Biochemist: A phenylalanine on one of the target's helices sits in the middle of this site, ringed by nanobody side chains. The target is tubulin polymerization-promoting protein family member 3.

Its sequence is: MAENADMEQLLTAFRKFAVHGDTKATGKDLTGKNWAKLCKDCKIIDGKNITGTDVDIVFSKVKQKTSRVINYEEFQKALEELAPKRFKGQSKEESRYSQH

The starting nanobody is: QWQLVESGGGLVQAGGSLRLSCTASGFTLLILAVGWYRQTAGNEREWVAFITLGGRIEYADSVKGRFTISRDNAKNTVYLQMNSLKPEDTAVYYCAALVFSPLFSQHWGQGTPVTVSS

Structure prediction before any mutation:
């Protein structure tokens, strides 16, 4: 029950952002601009460990050479590519609390 | 609901080995990556290792060559094999799972204590 909802939420998020700002989009491909907006709205970009530059680099890494968009499979790979930044940065956030 | 459960911690002499387990139960979520952290009293949590869904593995420099992370998908379990243990490896070890539901987030286990005596 809940497991199926979580899988559907990932695909639903992809399709929502794939059509953002384009009434003619089919929802099958995600532009770099809409990928960046997804990363912001879903808290992938957190202002600390993962930046807008990081997600732009990952987009370029997972897309096909001549493409300006990514499909759903490439989107999933992009999320995996961001894992190192999230894991390695976790201790930095905790130490920064003592400096405020 | 779903949870991560660490096990395998305990007391071991320097030079010894332990294998930690992190088992996901109560769910079949798409887990994008699992990582291990450790924390000593009075210090921040320190990242140790991770393994991604696609099989990418990385280790902190302090444990390279001594620790090995692996995954058994049939058991929904990630292992951390810790060899050549040193007193400075003494910590509470935590696993964390990176998921997308509904936000890109990490979910933590409760930790398993490891003590390495000299």
């Amino acid at each position: 029950m809940a497991e199926n909802a979580d899988m559907e939420q990932l695909l639903t998020a992809f399709r929502k952002f794939a059509v953002h700002g384009d009434t003619k989009a089919t929802g099958k491909d995600l532009t770099g601009k809409n990928w960046a907006k997804l990363c912001k709205d879903c808290k992938i970009i957190d202002g600390k460990n993962i930046t807008g530059t990081d997600v732009d680099i990952v987009f370029s890494k997972v897309k096909q050479k001549t493409s300006r968009v990514i499909n759903y499979e490439e989107f999933q790979k992009a999320l995996e590519e961001l894992a190192p930044k999230r894991f390695k940065g976790q201790s930095k956030e905790e130490s920064r609390y003592s400096q405020h | 609901q779903w949870q991560l459960v660490e096990s395998g911690g305990g007391l071991v002499q320097a030079g010894g080995s332990l294998r930690l387990s992190c088992t996901a139960s109560g769910f079949t979520l798409l887990i994008l990556a699992v990582g291990w952290y450790r924390q000593t009293a009075g210090n921040e949590r320190e990242w140790v290792a991770f393994i991604t869904l696609g099989g990418r593995i990385e280790y902190a420099d302090s444990v390279k060559g001594r620790f090995t992370i692996s995954r058994d998908n049939a058991k929904n379990t990630v292992y951390l094999q810790m060899n050549s243990l040193k007193p400075e490896d003494t910590a509470v070890y935590y696993c964390a799972a990176l998921v997308f539901s509904p936000l890109f987030s990490q979910h933590w286990g409760q930790g398993t204590p490891v003590t390495v005596s000299s």

How do they meet?

Structural biologist: Every structure and outcome here is computed, with nothing measured. Numbered sequentially along each chain, that phenylalanine is target F87, surrounded by binder A33, Y37, W47, F50, L98 and Q106. Binder F100 lies against target L10, A13, C42 and L79, while binder E58 forms a salt bridge with target K88.

Biochemist: What does the first trial, L29G in CDR1, do?

Structural biologist: Predicted affinity is higher, and this becomes the current lead. Leucine only grazes target D6, and glycine grazes D6 and Q9. Those contacts explain little, so the loop may benefit from less bulk or more backbone freedom.

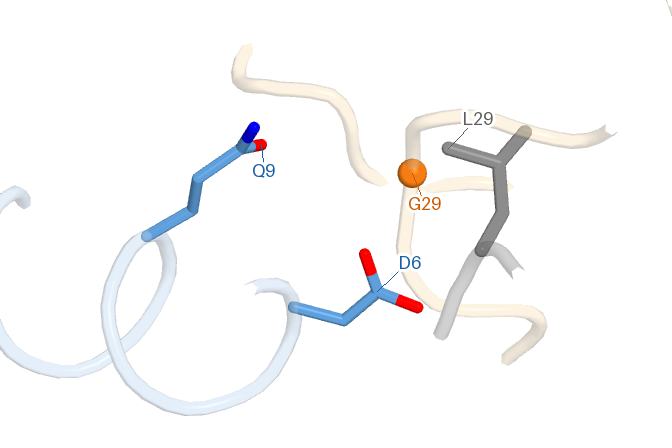
L29G near target D6 and Q9, with the old binder laid onto the new pose, the old side chain gray, the new residue orange and the target blue. Throughout, dashed lines are the polar contacts of just the one model drawn; the text counts only contacts that most of the models share.

Biochemist: And P102D in CDR3?

Structural biologist: Predicted affinity is about the same, so proline stays. Both residues merely brush target C42, which suggests that neither the rigid ring nor the charge matters much here.

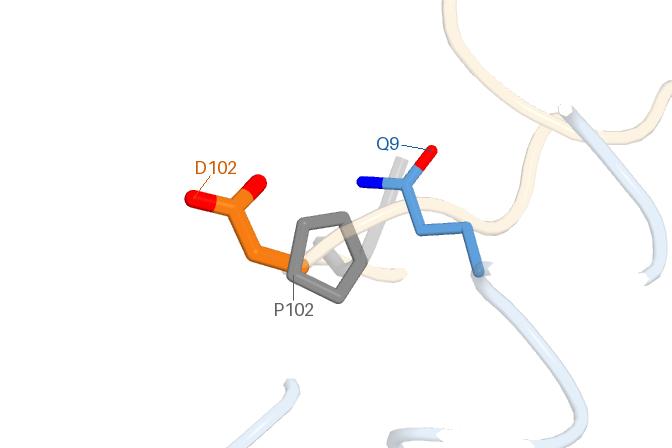
P102D with target Q9.

Biochemist: What about P102Q?

Structural biologist: Again predicted affinity holds level. Glutamine makes the same faint contact with target C42. Binder N76 gains a hydrogen bond to the backbone of target M1, but the current lead stands.

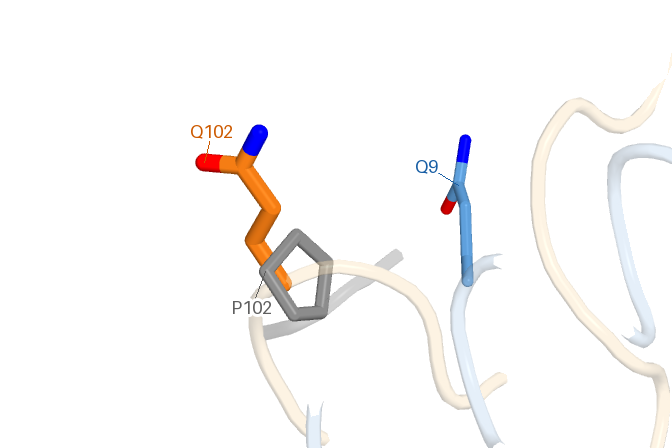
P102Q with target Q9.

Biochemist: How does L30V in CDR1 fare?

Structural biologist: It leaves predicted affinity essentially unchanged and is not kept. Valine retains leucine's contacts with target D6 and M7 and adds L10. Elsewhere, binder Y37 meets target S91, while binder L103 loses target K43.

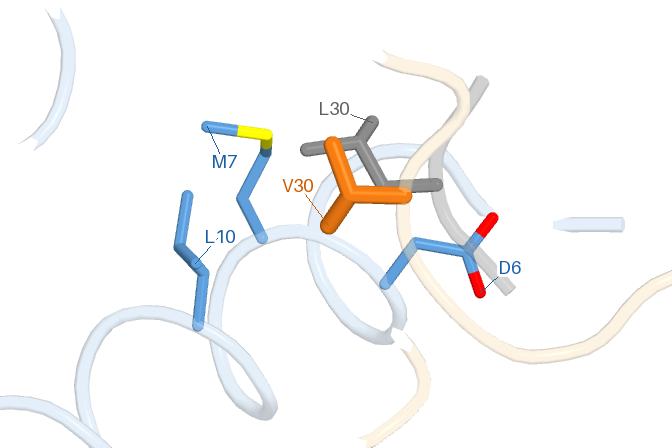
L30V beside target D6, M7 and L10.

Biochemist: Suppose L30A comes with F104L in CDR3?

Structural biologist: Predicted affinity is far higher, and both join the current lead. A30 trades packing on target D6 and M7 for a backbone hydrogen bond with D6 and packing on L10. L104 keeps phenylalanine's backbone bond to target C42 and its contacts with I44 and R86. Binder R45, T52 and L53 also reach target K92, E80 and M7, respectively. Smaller side chains may let the surfaces settle closer, but neither replacement can take the credit alone.

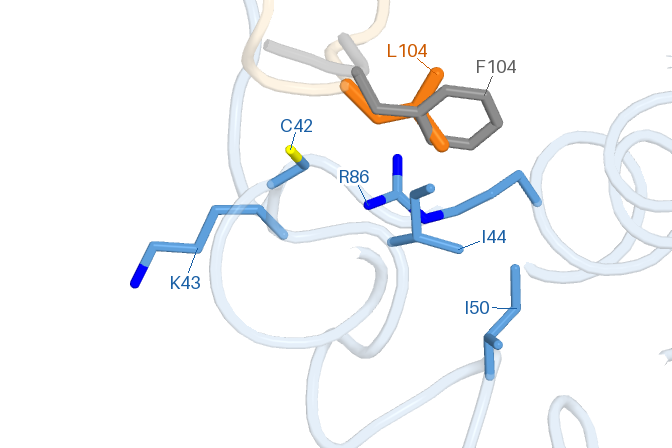
F104L among target C42, K43, I44, I50 and R86.

Biochemist: What happens with V34E in CDR1?

Structural biologist: This gives higher predicted affinity and is carried forward. Valine rests on target M1, whereas glutamate only skims target F87. Binder Y37 gains hydrogen bonds to the backbone of target K88 and Q90, and binder T52 meets target P84. Losses include the salt bridge from binder R56 to target E81. Glutamate has no charged partner on the target, so its benefit is probably indirect.

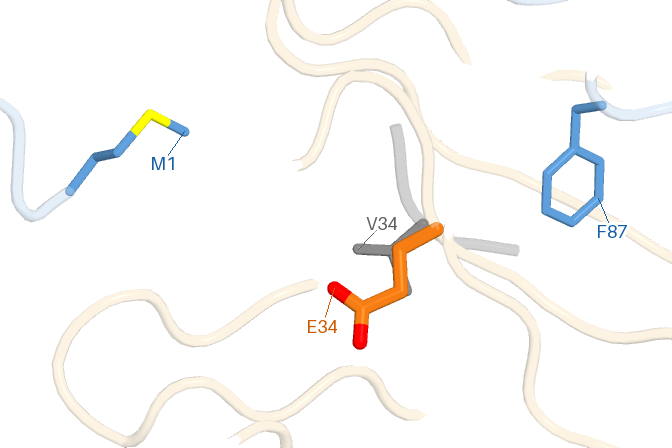
V34E with target M1 and F87.

Biochemist: And next door, G35W?

Structural biologist: Predicted affinity is far lower, so glycine stays. Tryptophan presses on target F87, which glycine hardly reaches, but the pose shifts. Binder A33 and Y37 lose F87, and Y37 loses its bond to target K88. The large ring seems to crowd the space that receives F87.

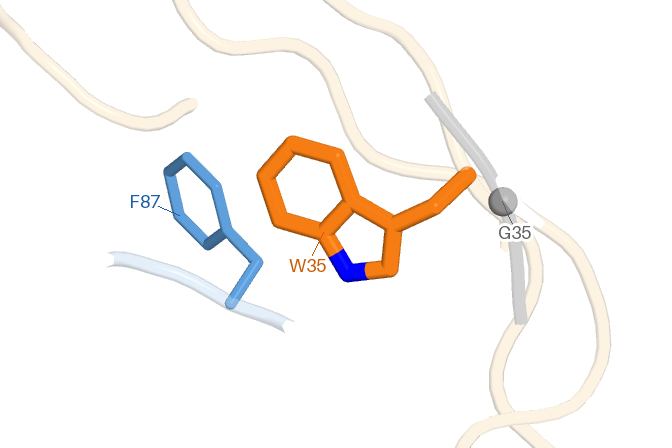
G35W against target F87.

Biochemist: What does L103R do in CDR3?

Structural biologist: There is no real change in predicted affinity, and leucine remains. Contact moves from target C42 to K43, so this position appears to tolerate either a hydrophobic or a long charged side chain.

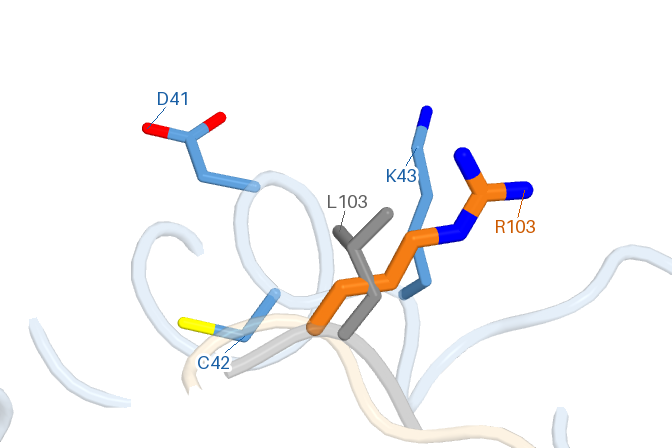
L103R near target D41, C42 and K43.

Biochemist: How about L53H in CDR2 with F100G in CDR3?

Structural biologist: The pair has far lower predicted affinity and is dropped. Histidine gives up leucine's packing on target M1 and M7 and just brushes E80. Glycine keeps only a trace of contact with target L10, where phenylalanine covers Q9, L10, A13 and C42. The pose shifts too. Lost hydrophobic packing is a likely cause, though the two replacements cannot be separated.

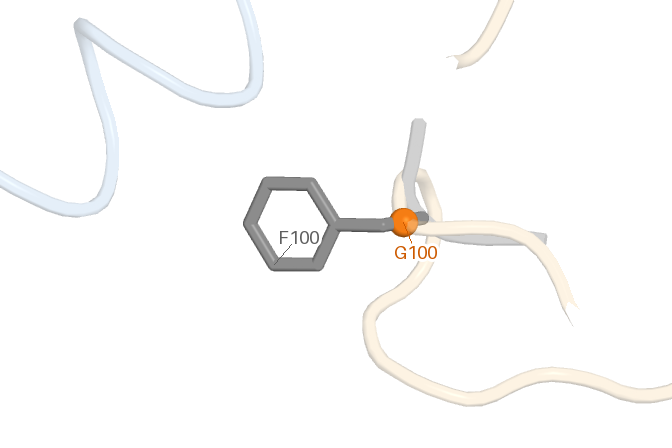
F100G, with the old binder laid onto the new pose and no target residue close enough to draw.

Biochemist: What comes of T52I in CDR2?

Structural biologist: Predicted affinity is comparable, and threonine stays. Isoleucine still lies against target E80 and P84, but E80 loses its hydrogen bonds from binder T52 and G54. New packing, including binder L53 on E80, may compensate.

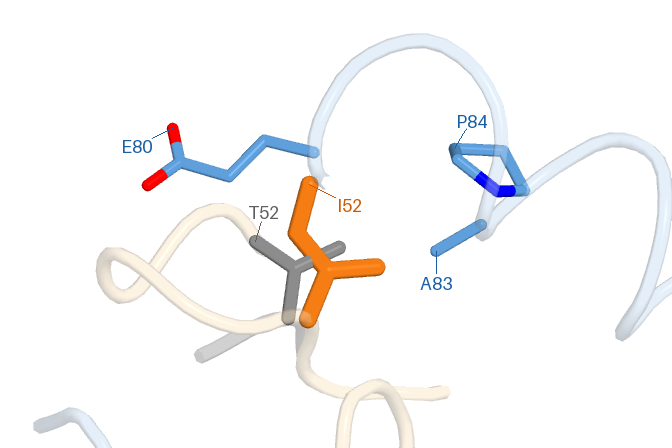
T52I beside target E80, A83 and P84.

Biochemist: And G29N together with A33M, both in CDR1?

Structural biologist: Predicted affinity is lower, so neither is kept. Asparagine, like glycine, scarcely meets target D6 and Q9. Methionine extends alanine's contact with target F87 to A83 and P84, while binder T52 and R56 lose P84. Methionine may displace its neighbours, or the loop may miss its glycine; this trial cannot say which.

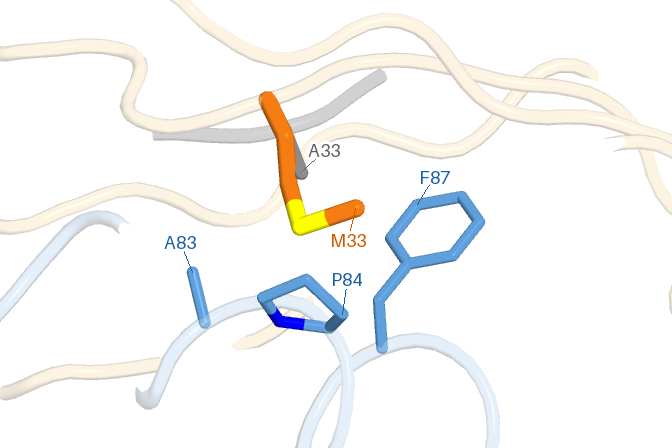
A33M against target A83, P84 and F87.

Biochemist: What about L53I with L98V in CDR3?

Structural biologist: Together they give much lower predicted affinity, and both leucines stay. Binder position 53 leaves target M1 and M7 for E80. Binder position 98 keeps target R86 but exchanges A83 for F87. Both new side chains are hydrophobic but branch nearer the backbone, so shape may matter at one or both positions.

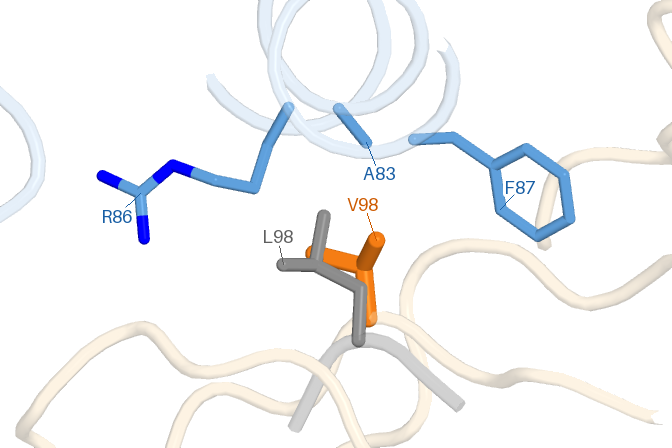
L98V near target A83, R86 and F87.

Biochemist: How does Q106M in CDR3 compare?

Structural biologist: Predicted affinity hardly moves, leaving the current lead in place. Methionine keeps glutamine's packing on target F87 and Q90 without its hydrogen bond to the F87 backbone, so that bond looks dispensable.

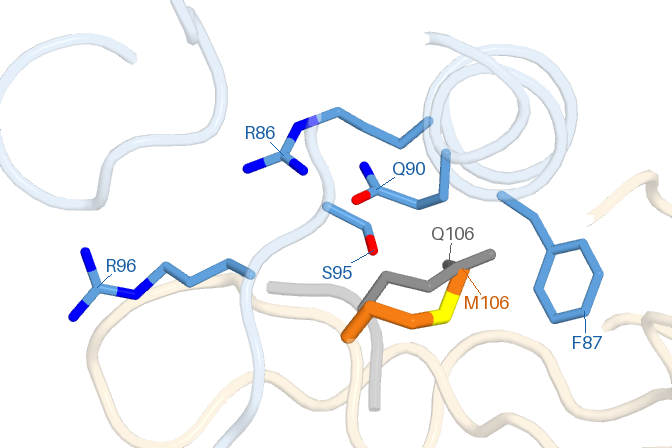
Q106M with target R86, F87, Q90, S95 and R96.

Biochemist: And Q106I?

Structural biologist: It too is level in predicted affinity and is not adopted. Isoleucine preserves the same packing and lacks the same bond. Binder W2 and W108 gain contacts with target R96, to no evident advantage.

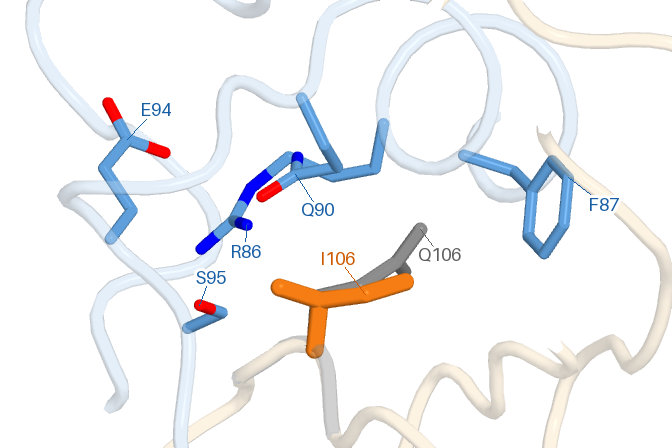
Q106I with target R86, F87, Q90, E94 and S95.

Biochemist: Back in CDR1, what does G29R do?

Structural biologist: Predicted affinity is far lower, and glycine is retained. Arginine only grazes target D6, forming no salt bridge, while binder L32 regains target L79. The contacts do not account for so large a drop. Since glycine also beats leucine, and the asparagine pair fares worse, I infer that this loop favors glycine's size or flexibility.

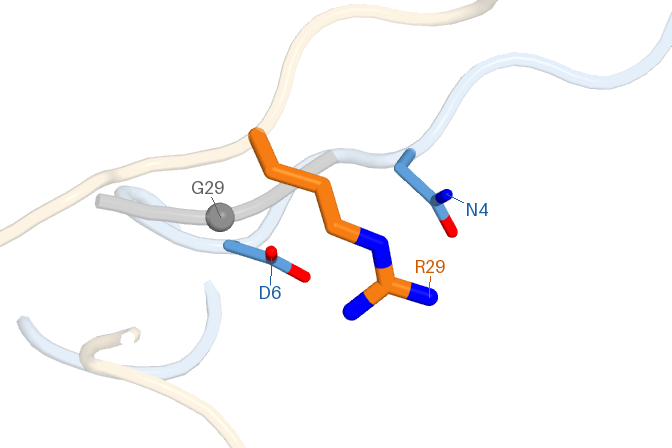
G29R near target N4 and D6, with the old binder laid onto the new pose.

Biochemist: What about S105D in CDR3?

Structural biologist: Predicted affinity stays about where it is, and so does the serine. Neither residue makes a lasting contact with the target, so the added charge presumably has little to act on.

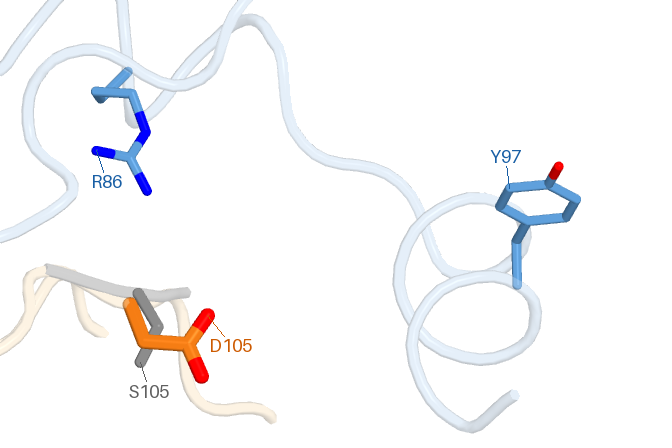
S105D with target R86 and Y97.

Biochemist: And S105G combined with Q106K?

Structural biologist: The result is similar predicted affinity, so neither is taken up. Binder position 105 still has no stable contact. Lysine lies on target F87 and hydrogen-bonds to the backbone of F87 and G89, but no longer packs against Q90. Binder Y37 also loses its bond to target Q90, so gains and losses may cancel.

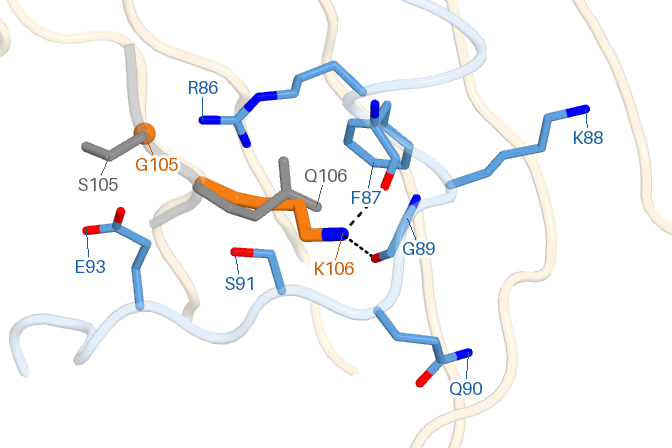
Q106K and S105G near target R86, F87, K88, G89 and Q90.

Biochemist: What does E34W do in CDR1?

Structural biologist: It makes predicted affinity far lower, so glutamate stays. Both side chains only skim target F87, but with tryptophan the pose shifts. Binder Y37 loses its bonds to target K88 and Q90, and binder F50 loses K88. Those Y37 bonds appear with glutamate but with neither valine nor tryptophan, suggesting that position 34 influences how this face sits.

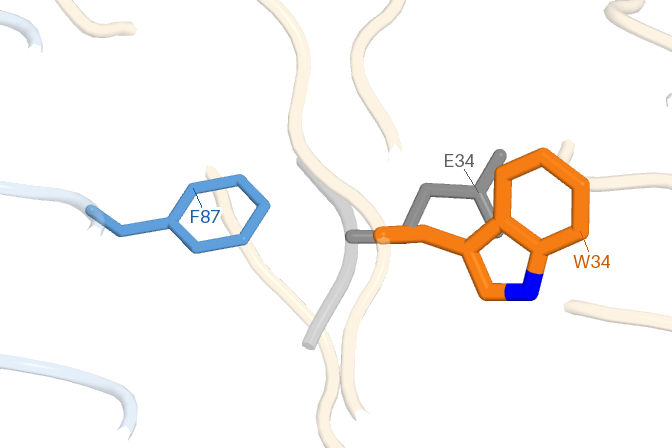
E34W with target F87.

Biochemist: Which design comes out best overall?

Structural biologist: The one carrying L29G, L30A, V34E and F104L. Its predicted affinity is far higher than the start's, and its interface is modelled with confidence.

Its sequence is: QWQLVESGGGLVQAGGSLRLSCTASGFTGAILAEGWYRQTAGNEREWVAFITLGGRIEYADSVKGRFTISRDNAKNTVYLQMNSLKPEDTAVYYCAALVFSPLLSQHWGQGTPVTVSS

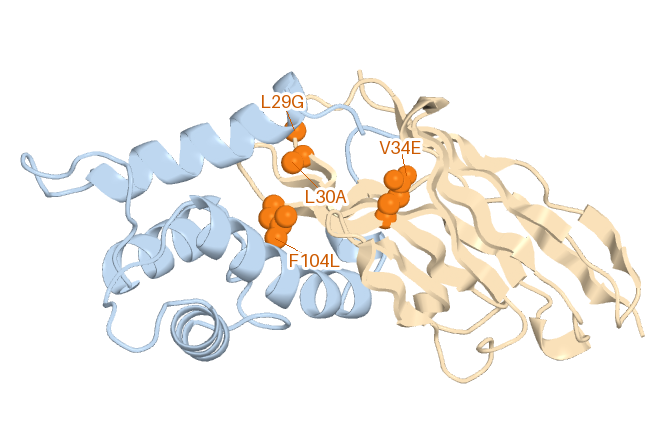
The whole final complex, with the target pale blue, the binder pale orange and the side chains that differ from the start as orange spheres.

Biochemist: So what does this target want from a binder?

Structural biologist: The predictions favor an uncrowded pocket for target F87, with small binder residues at 33 and 35 and aromatic Y37 and F50 around it. They favor glutamate at binder 34, alongside hydrogen bonds from Y37 to the backbone of target F87, K88 and Q90. Binder E58 pairs with target K88.

The favored design also places binder F100 on the patch around target L10 and C42, binder L53 on target M1 and M7, and binder L98 on target A83 and R86, although the evidence for each comes from paired replacements. Glycine is preferred at binder 29, as is the combination of A30 and L104. Binder positions 52, 102, 103, 105 and 106 tolerate the replacements tried.

The predictions argue against tryptophan at binder 34 or 35, arginine at 29, and the paired changes that strip or reshape the hydrophobic contacts. Extra contact from a larger side chain does not by itself mean higher predicted affinity.